# Substitutions in an antibody Fv against a STAS domain-containing protein

The target is a STAS domain-containing protein from Pseudomonadota.

Target sequence: MSQDAPRSWRPTTQLTFETAGEMRDAARRAVAEGARRIDLSEVPQADSAGLALLLDVCREAKRQKQSIDIVGLPDGLTSLADLYGVSDLLPLADSASA

Starting Fv, with heavy (HC) and light (LC) chains each numbered sequentially: VH: DVQLQESGPSLVKPSQTLSLTCSVTGDTNSRKSASWIRKFPGNRLEYMGYVDKNGKVFYNPSLKSRISITRDTSKNQYYLDLNSVTTEDTATYYCANKAGQYWGQGTLVTVSA VL: DIVLTQSPATLSVTPGNSVSLSCRASQSIFEFLHWYQQKSHESPRLLIKAFDELGSGIPSRFSGSGSGTDFTLSINSVETEDFGMYFCQQFLGYPSTFGGGTKLEIK

Structure prediction before any mutation:
Amino acid sequence: MSQDAPRSWRPTTQLTFETAGEMRDAARRAVAEGARRIDLSEVPQADSAGLALLLDVCREAKRQKQSIDIVGLPDGLTSLADLYGVSDLLPLADSASA
Amino acid sequence: DVQLQESGPSLVKPSQTLSLTCSVTGDTNSRKSASWIRKFPGNRLEYMGYVDKNGKVFYNPSLKSRISITRDTSKNQYYLDLNSVTTEDTATYYCANKAGQYWGQGTLVTVSA
Amino acid sequence: DIVLTQSPATLSVTPGNSVSLSCRASQSIFEFLHWYQQKSHESPRLLIKAFDELGSGIPSRFSGSGSGTDFTLSINSVETEDFGMYFCQQFLGYPSTFGGGTKLEIK
Repeated sequence: MSQDAPRSWRPTTQLTFETAGEMRDAARRAVAEGARRIDLSEVPQADSAGLALLLDVCREAKRQKQSIDIVGLPDGLTSLADLYGVSDLLPLADSASA
Repeated sequence: DVQLQESGPSLVKPSQTLSLTCSVTGDTNSRKSASWIRKFPGNRLEYMGYVDKNGKVFYNPSLKSRISITRDTSKNQYYLDLNSVTTEDTATYYCANKAGQYWGQGTLVTVSA
Repeated sequence: DIVLTQSPATLSVTPGNSVSLSCRASQSIFEFLHWYQQKSHESPRLLIKAFDELGSGIPSRFSGSGSGTDFTLSINSVETEDFGMYFCQQFLGYPSTFGGGTKLEIK
């Protein structure tokens, strides 16, 4: 086992307006405790509040000088990030290579 | 540099379709997506819709039954059609790129009998 | 729709002084607020994205702060070219919405 994946935060609940506050806090805590990957492949649905969560977590990680990446980004969030001009603020990685 | 320019009629009659063109020059990376925003008398801004680099459109729900945004990538042009206009559609219409980093100069459209 | 309320409606300032402009949201929008400047006879210009990221080519005398429902645009040492309208825009809720604006004018 010489090849280890980075420690991941891997939520399974929706990233929507109803859940974004709790999920933001959970993500921030995971990054503070050493997570270097946000794995969204098990997230059943997401809206613009989910995008808000990801931007906040990425900004906080940058402030703490932590390197993180995001895998499994739902297609709807890719379109919203383009719409709001914030795609360059998301450190995306290919979910297949993760 | 990216430059955007709106063109089209300045006067449209009620019940007709308002049709505008946005012409984009400059940056090839930004040539495939655009937003339409309008500013009403009294300084209220409204986000109307967006077409992304893959041609997928997103419309403000309040306009969804009346709005169409299309593009011609060979001409670097974007088109807004707003059907069944009323005097409440009188506004200055802008096209914008990259979430408002680049805006056209705007075109005033008056809807009047 | 999420309502943004900007205050004051008009702010008179002598060049060289510093000012703060307020934008309040009807519900939490976390950090998802843009600020725009619009001078007479010009189109809106993006100043700050995602509440504190300076736009391309924007002077460092502009800064943004706040979170949740209360946001502030600060201009340190106002210059004569800064006079005009300032708008905030939220992009958490669908559709995105704008504030009613603050006019910054010479005292």

All structures and binding outcomes here are predicted rather than measured.

## Design 1: HC K56→Y with LC F30→Q, D52→T and F91→I

In the starting Fv, LC F91 packs against target Y84 and V86, LC D52 forms a salt bridge with target R59, and LC F30 grazes target R24. HC K56 has no stable contact.

The substitutions leave a weaker predicted binder, so the starting Fv remains the parent. No reliable complex is modelled. Lost aromatic packing may contribute, but the changes cannot be separated.

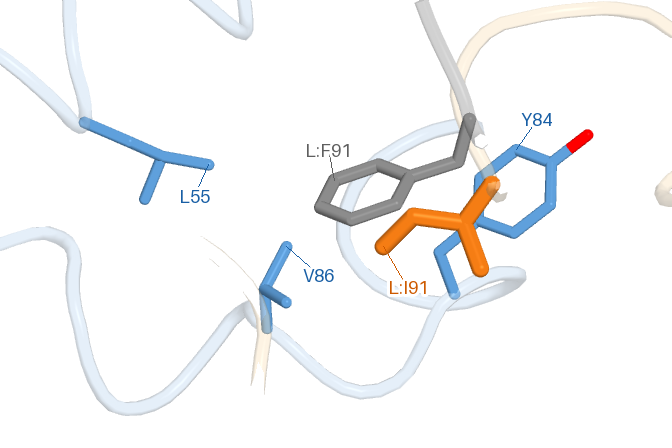
LC F91→I beside target L55, Y84 and V86, with the old side chain gray, the new one orange and target residues blue. Here and below, any dashes link polar atoms that lie close in one sampled model; some don't hold up in repeat predictions, and the text doesn't count them.

## Design 2: LC K49→H and D52→Q

LC K49 and D52 form salt bridges with target D88 and R59, respectively.

Introduced into the parent, the pair impairs predicted binding and is dropped. The Fv cannot be placed with confidence, possibly because removing both charges weakens electrostatic complementarity.

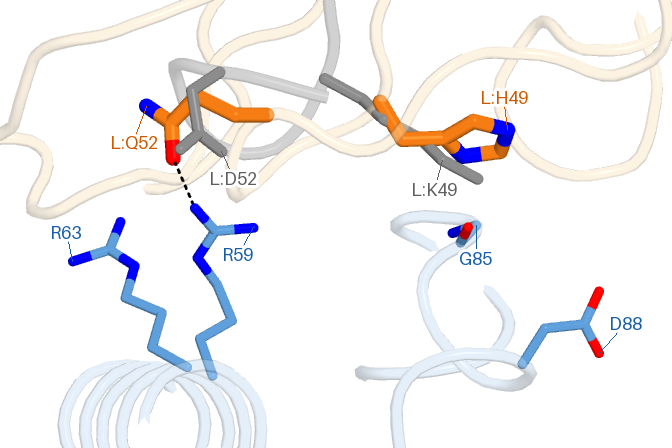
LC K49→H and D52→Q near target R59, R63, G85 and D88.

## Design 3: LC Q27→R and F51→L

LC Q27 grazes target F17, while LC F51 rests against target R59.

This variant is predicted to bind about as tightly as the parent and is not kept. LC R27 packs against target F17 and LC F32 gains target S48 and L51, perhaps offsetting the slighter contact of LC L51 with target R59.

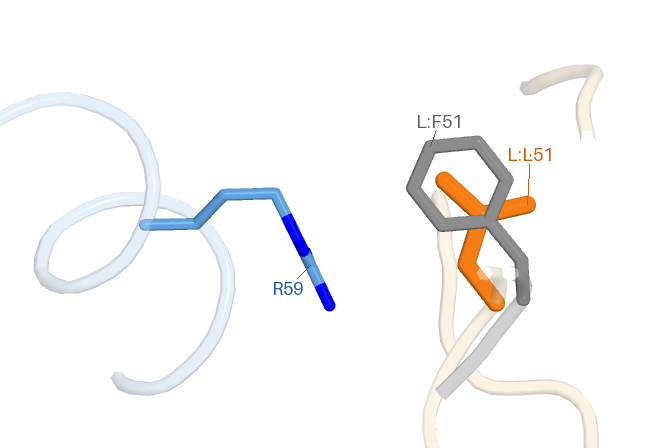
LC F51→L beside target R59.

## Design 4: HC T28→S and S33→H with LC F32→P and S96→A

Neither HC residue has a stable contact. LC F32 lies against target A52 and L55, and LC S96 brushes target Y84.

These changes yield a stronger predicted binder, which becomes the parent. HC H33 reaches target D82 and L83. LC P32 retains target A52, LC F30 gains target A52 and L53, and LC E31 adds packing against target R59. The broader interface may explain the gain, although no substitution is isolated.

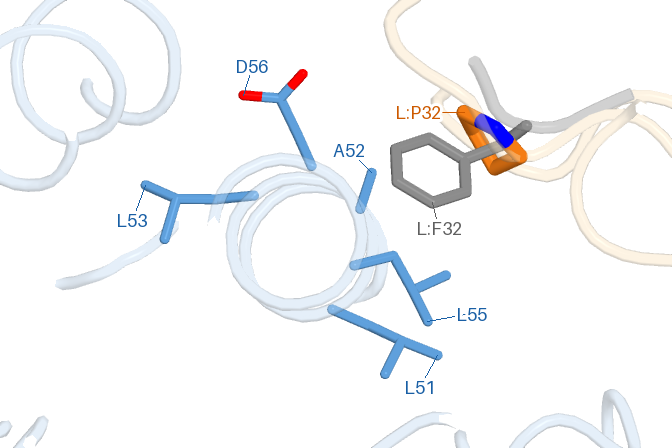
LC F32→P near target A52, L53 and L55.

## Design 5: HC S35→D and Y50→I with LC E31→S and D52→K

HC S35 grazes target L83, and HC Y50 covers target L80 and L83. LC E31 and D52 both pair with target R59, the former also lying against the like-charged target D56.

Together, the substitutions impair predicted binding and are discarded. HC I50 keeps only target L83, and the salt bridges disappear. Reduced packing and a lysine placed against target R59 are plausible costs.

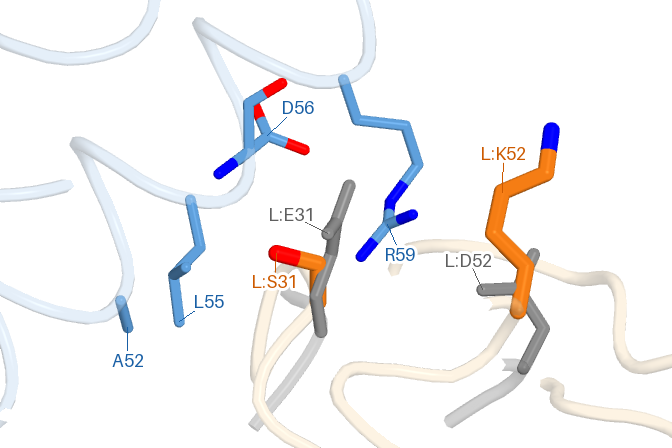
LC E31→S and D52→K near target D56 and R59.

## Design 6: HC Y50→L with LC F91→Y

HC Y50 contacts target L80 and L83. LC F91 packs against target L55 and Y84 and makes a backbone hydrogen bond to target S48.

The variant is expected to bind less tightly, and the parent stands. HC L50 retains only target L83, LC Y91 retains only target Y84, and LC F30 loses target A20 and L53. Either the lost HC ring or the added LC hydroxyl could disturb the hydrophobic fit.

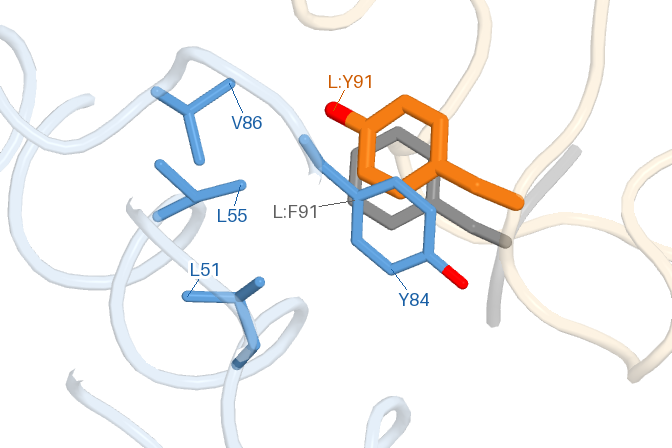
LC F91→Y among target L51, L55, Y84 and V86.

## Design 7: HC K98→Y with LC L92→V

HC K98 skims target D82 through G85. LC L92 contacts target F17 and A49, with a backbone hydrogen bond to target S48.

The pair makes a stronger predicted binder and is carried forward. HC Y98 rests on target G85, while LC V92 keeps the hydrogen bond and packs against target A49 and A52. Either may fit these small residues more closely, although packing is both gained and lost elsewhere.

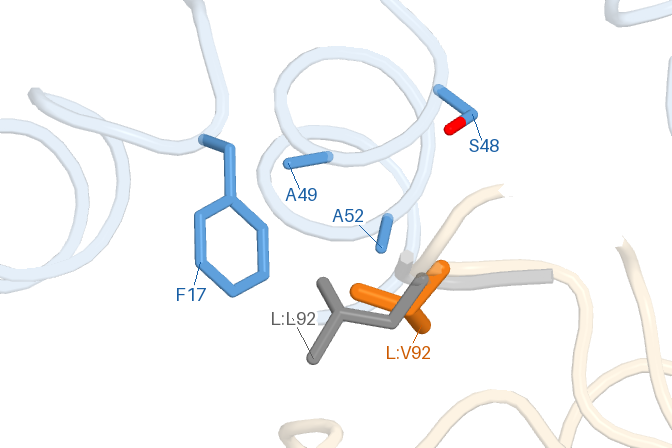
LC L92→V beside target F17, S48, A49 and A52.

## Design 8: HC D52→Y and Q101→S with LC H34→A and A50→D

HC D52 contacts target S79, whereas HC Q101 has no stable partner. LC H34 hydrogen-bonds to the target Y84 backbone, and LC A50 lightly touches target L55, V86 and L89.

In the parent, this set severely impairs predicted binding and is rejected. No dependable complex emerges. One possible cost is burying the charge of LC D50 among hydrophobic residues.

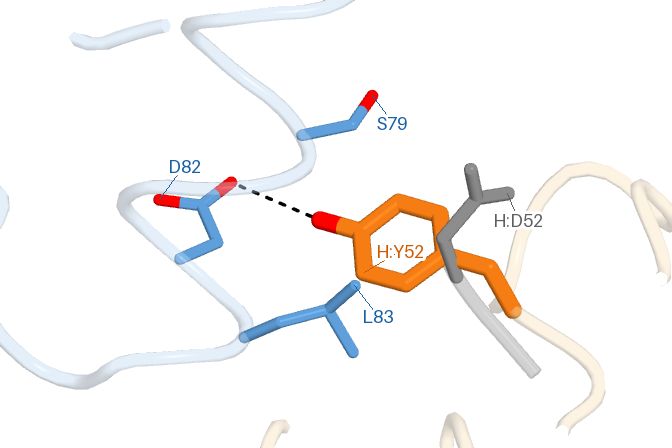
HC D52→Y near target S79, D82 and L83.

## Design 9: HC K53→Y with LC F30→V

HC K53 forms a salt bridge with target D82. LC F30 spans target A20, G21, R24, A52 and L53.

The variant binds less tightly in the prediction and is dropped. HC Y53 trades the salt bridge for packing against target S79, and LC V30 merely brushes target R24 and D56. Valine appears too short for this patch, though the lost charge may also matter.

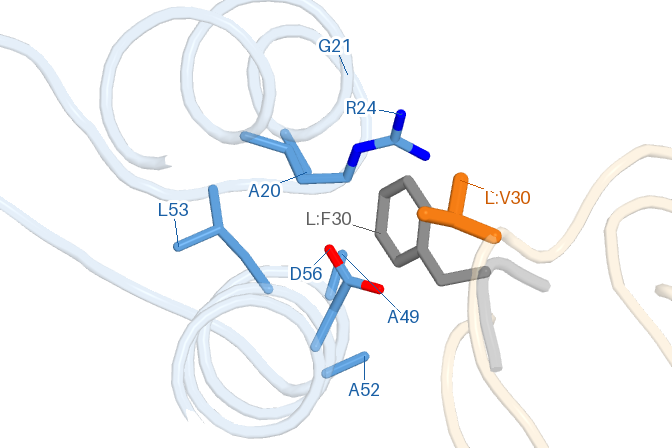
LC F30→V facing target A20, G21, R24, A52 and L53.

## Design 10: LC F30→D and F91→L

LC F30 covers that same patch, while LC F91 engages target S48, L55 and Y84.

The substitutions leave a much weaker predicted binder and are not kept. The binding mode is unresolved, but removing both rings and bringing a carboxylate to a largely nonpolar patch probably sacrifices hydrophobic burial.

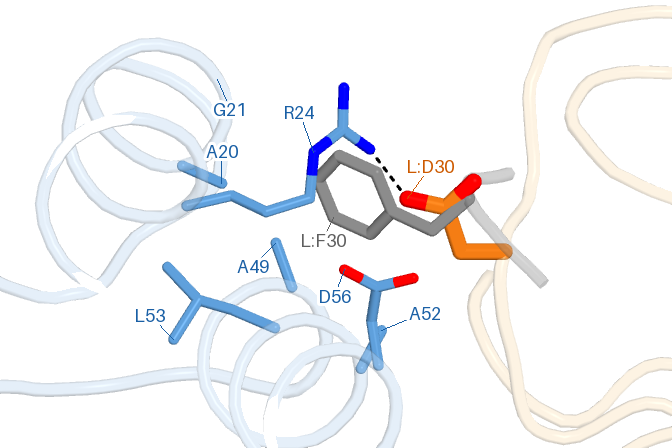
LC F30→D facing target A20, G21, R24, A52 and L53.

## Design 11: HC Y98→R with LC H34→I

HC Y98 rests on target G85, and LC H34 hydrogen-bonds to the target Y84 backbone.

Introducing the pair has little effect on predicted binding, and the parent is retained. HC R98 only skims the target, and LC I34 has no stable contact. LC F91 loses target L55, but LC F51 gains it and LC E31 pairs with target R63, which may compensate.

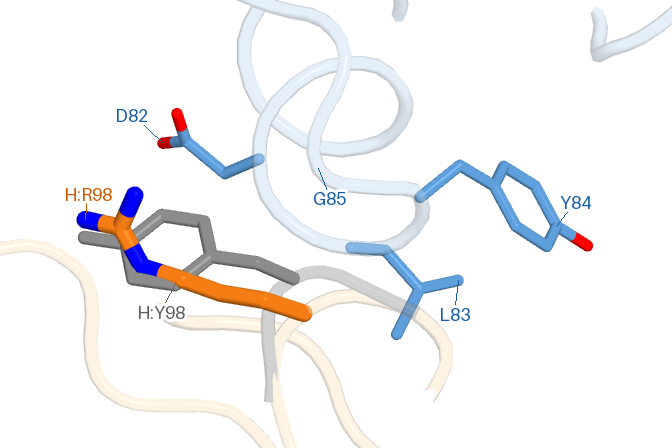
HC Y98→R beside target D82, L83, Y84 and G85.

## Design 12: HC Y50→I and A99→N

HC Y50 packs against target L83. HC A99 contacts target Y84 and shares a main-chain hydrogen bond with target L83.

This variant is predicted to bind far less tightly and is discarded. Both new side chains keep their packing partners, but the hydrogen bond is gone. Asparagine may prevent close backbone approach, and losing the tyrosine ring may add to the cost.

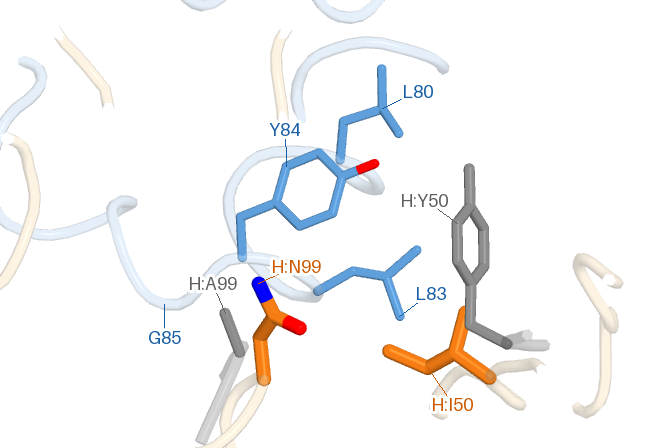
HC A99→N and Y50→I near target L80, L83, Y84 and G85.

## Design 13: LC F51→L and D52→N

Both residues pack against target R59, with which LC D52 also forms a salt bridge.

The changes give a stronger predicted binder, the new parent. LC L51 still contacts target R59, while LC N52 hardly reaches it. These contacts do not explain the gain, but they suggest that this salt bridge is dispensable.

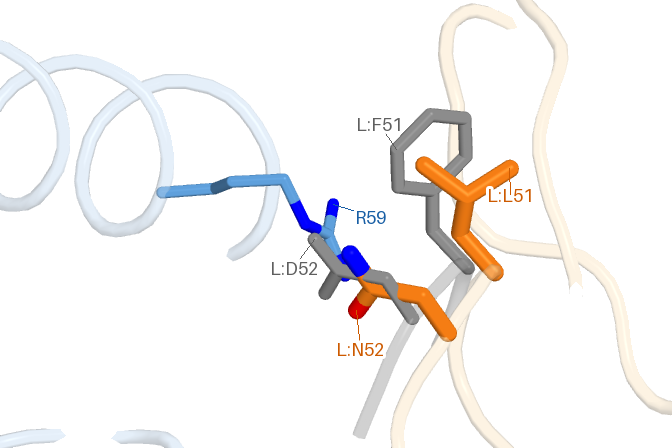
LC D52→N and F51→L beside target R59.

## Design 14: LC A50→E and F91→I

LC A50 and F91 make backbone hydrogen bonds to target R59 and S48, respectively. LC F91 also packs against target L51, L55 and Y84.

Introduced together, the substitutions greatly impair predicted binding and are rejected. LC E50 gains a salt bridge with target R59 and contacts target L55 and L89, but LC I91 keeps only target Y84. Lost aromatic packing or a charge beside leucines may outweigh the new bridge.

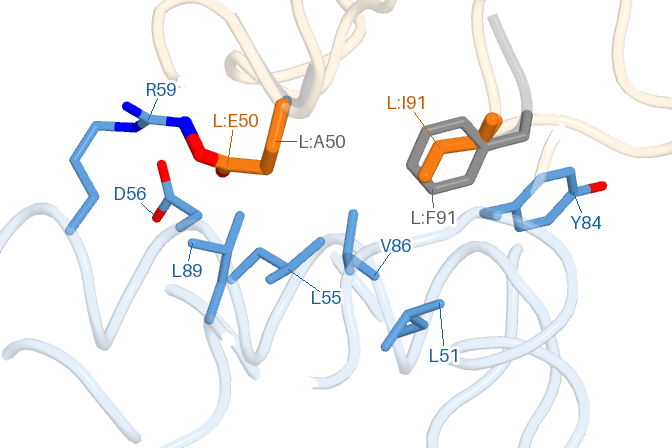
LC A50→E and F91→I among target L51, L55, R59, Y84 and L89.

## Design 15: LC E31→S, A50→Q, G93→L and Y94→F

LC E31 pairs with target R59 and R63, and LC A50 makes a backbone hydrogen bond to target R59. LC G93 grazes target F17 and S48, while LC Y94 has no stable contact.

The variant is expected to bind far less tightly and is dropped. LC S31 hydrogen-bonds to target D56, LC Q50 meets target L55 and L89, and LC L93 replaces LC I2 against target F17. Lost salt bridges and crowding at formerly small residues are plausible causes.

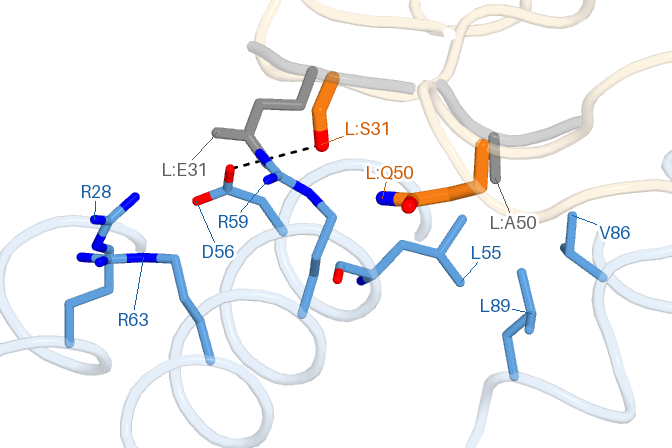
LC A50→Q and E31→S near target L55, D56, R59, R63 and L89.

## Design 16: HC R31→G with LC P32→L

HC R31 has no stable contact, and LC P32 lies against target A52 and L55.

The pair leaves a comparable predicted binder and is not adopted. LC L32 keeps the same partners. A new salt bridge from LC E53 to target R59 may offset packing lost by LC F30 and L51.

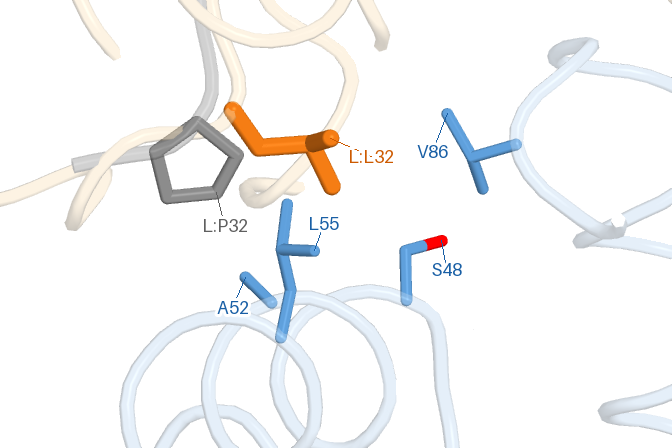
LC P32→L beside target S48, A52, L55 and V86.

## Design 17: LC E53→L and G93→W

LC E53 packs against target L89, and LC G93 brushes target F17 and S48.

In the parent, these substitutions sharply impair predicted binding and are discarded. LC L53 retains target L89. LC W93 takes over target F17 from LC I2, while LC F30 loses target G21 and L53, suggesting that the bulky indole disturbs neighbouring packing.

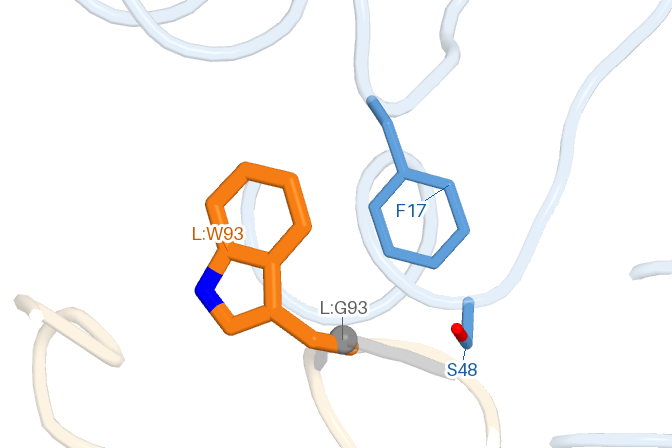
LC G93→W beside target F17 and S48.

## The resulting Fv and the target's preferences

Design 13 is the best overall, carrying HC T28→S, S33→H and K98→Y with LC F32→P, F51→L, D52→N, L92→V and S96→A. It is predicted to bind far better than the starting Fv, with moderate confidence in the modelled interface.

Final sequence: VH: DVQLQESGPSLVKPSQTLSLTCSVTGDSNSRKHASWIRKFPGNRLEYMGYVDKNGKVFYNPSLKSRISITRDTSKNQYYLDLNSVTTEDTATYYCANYAGQYWGQGTLVTVSA VL: DIVLTQSPATLSVTPGNSVSLSCRASQSIFEPLHWYQQKSHESPRLLIKALNELGSGIPSRFSGSGSGTDFTLSINSVETEDFGMYFCQQFVGYPATFGGGTKLEIK

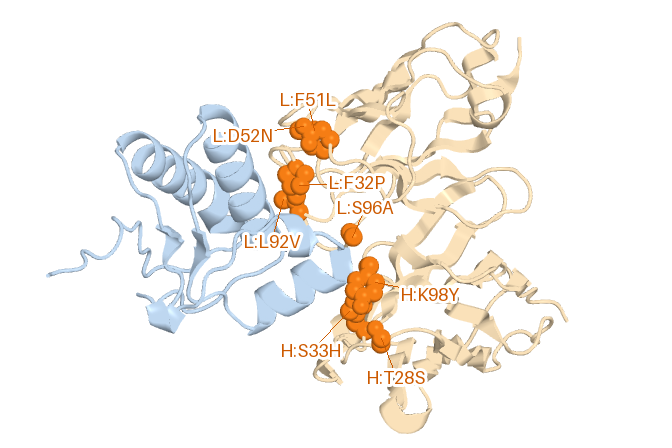
The final complex, with the target pale blue, the Fv pale orange and side chains that differ from the start as orange spheres.

The predictions favor aromatic packing on the target's helices: LC F30 against target A20, G21, R24, A52 and L53, LC F91 against target L51, L55 and Y84, and HC H33 and Y50 against target L83. Compact nonpolar residues, LC P32 and V92, suit the surface around target A52, although leucine also serves at LC 32. The favored charges are LC E31 facing target R59 and R63, and LC K49 facing target D88. An acid at LC 52 appears optional.

The predictions also favor small residues at HC 99, LC 50 and LC 93. They disfavor enlarging these, even when new contacts form, and replacing LC F30, LC F91 or HC Y50. Because substitutions always come in groups here, each positional preference remains an inference.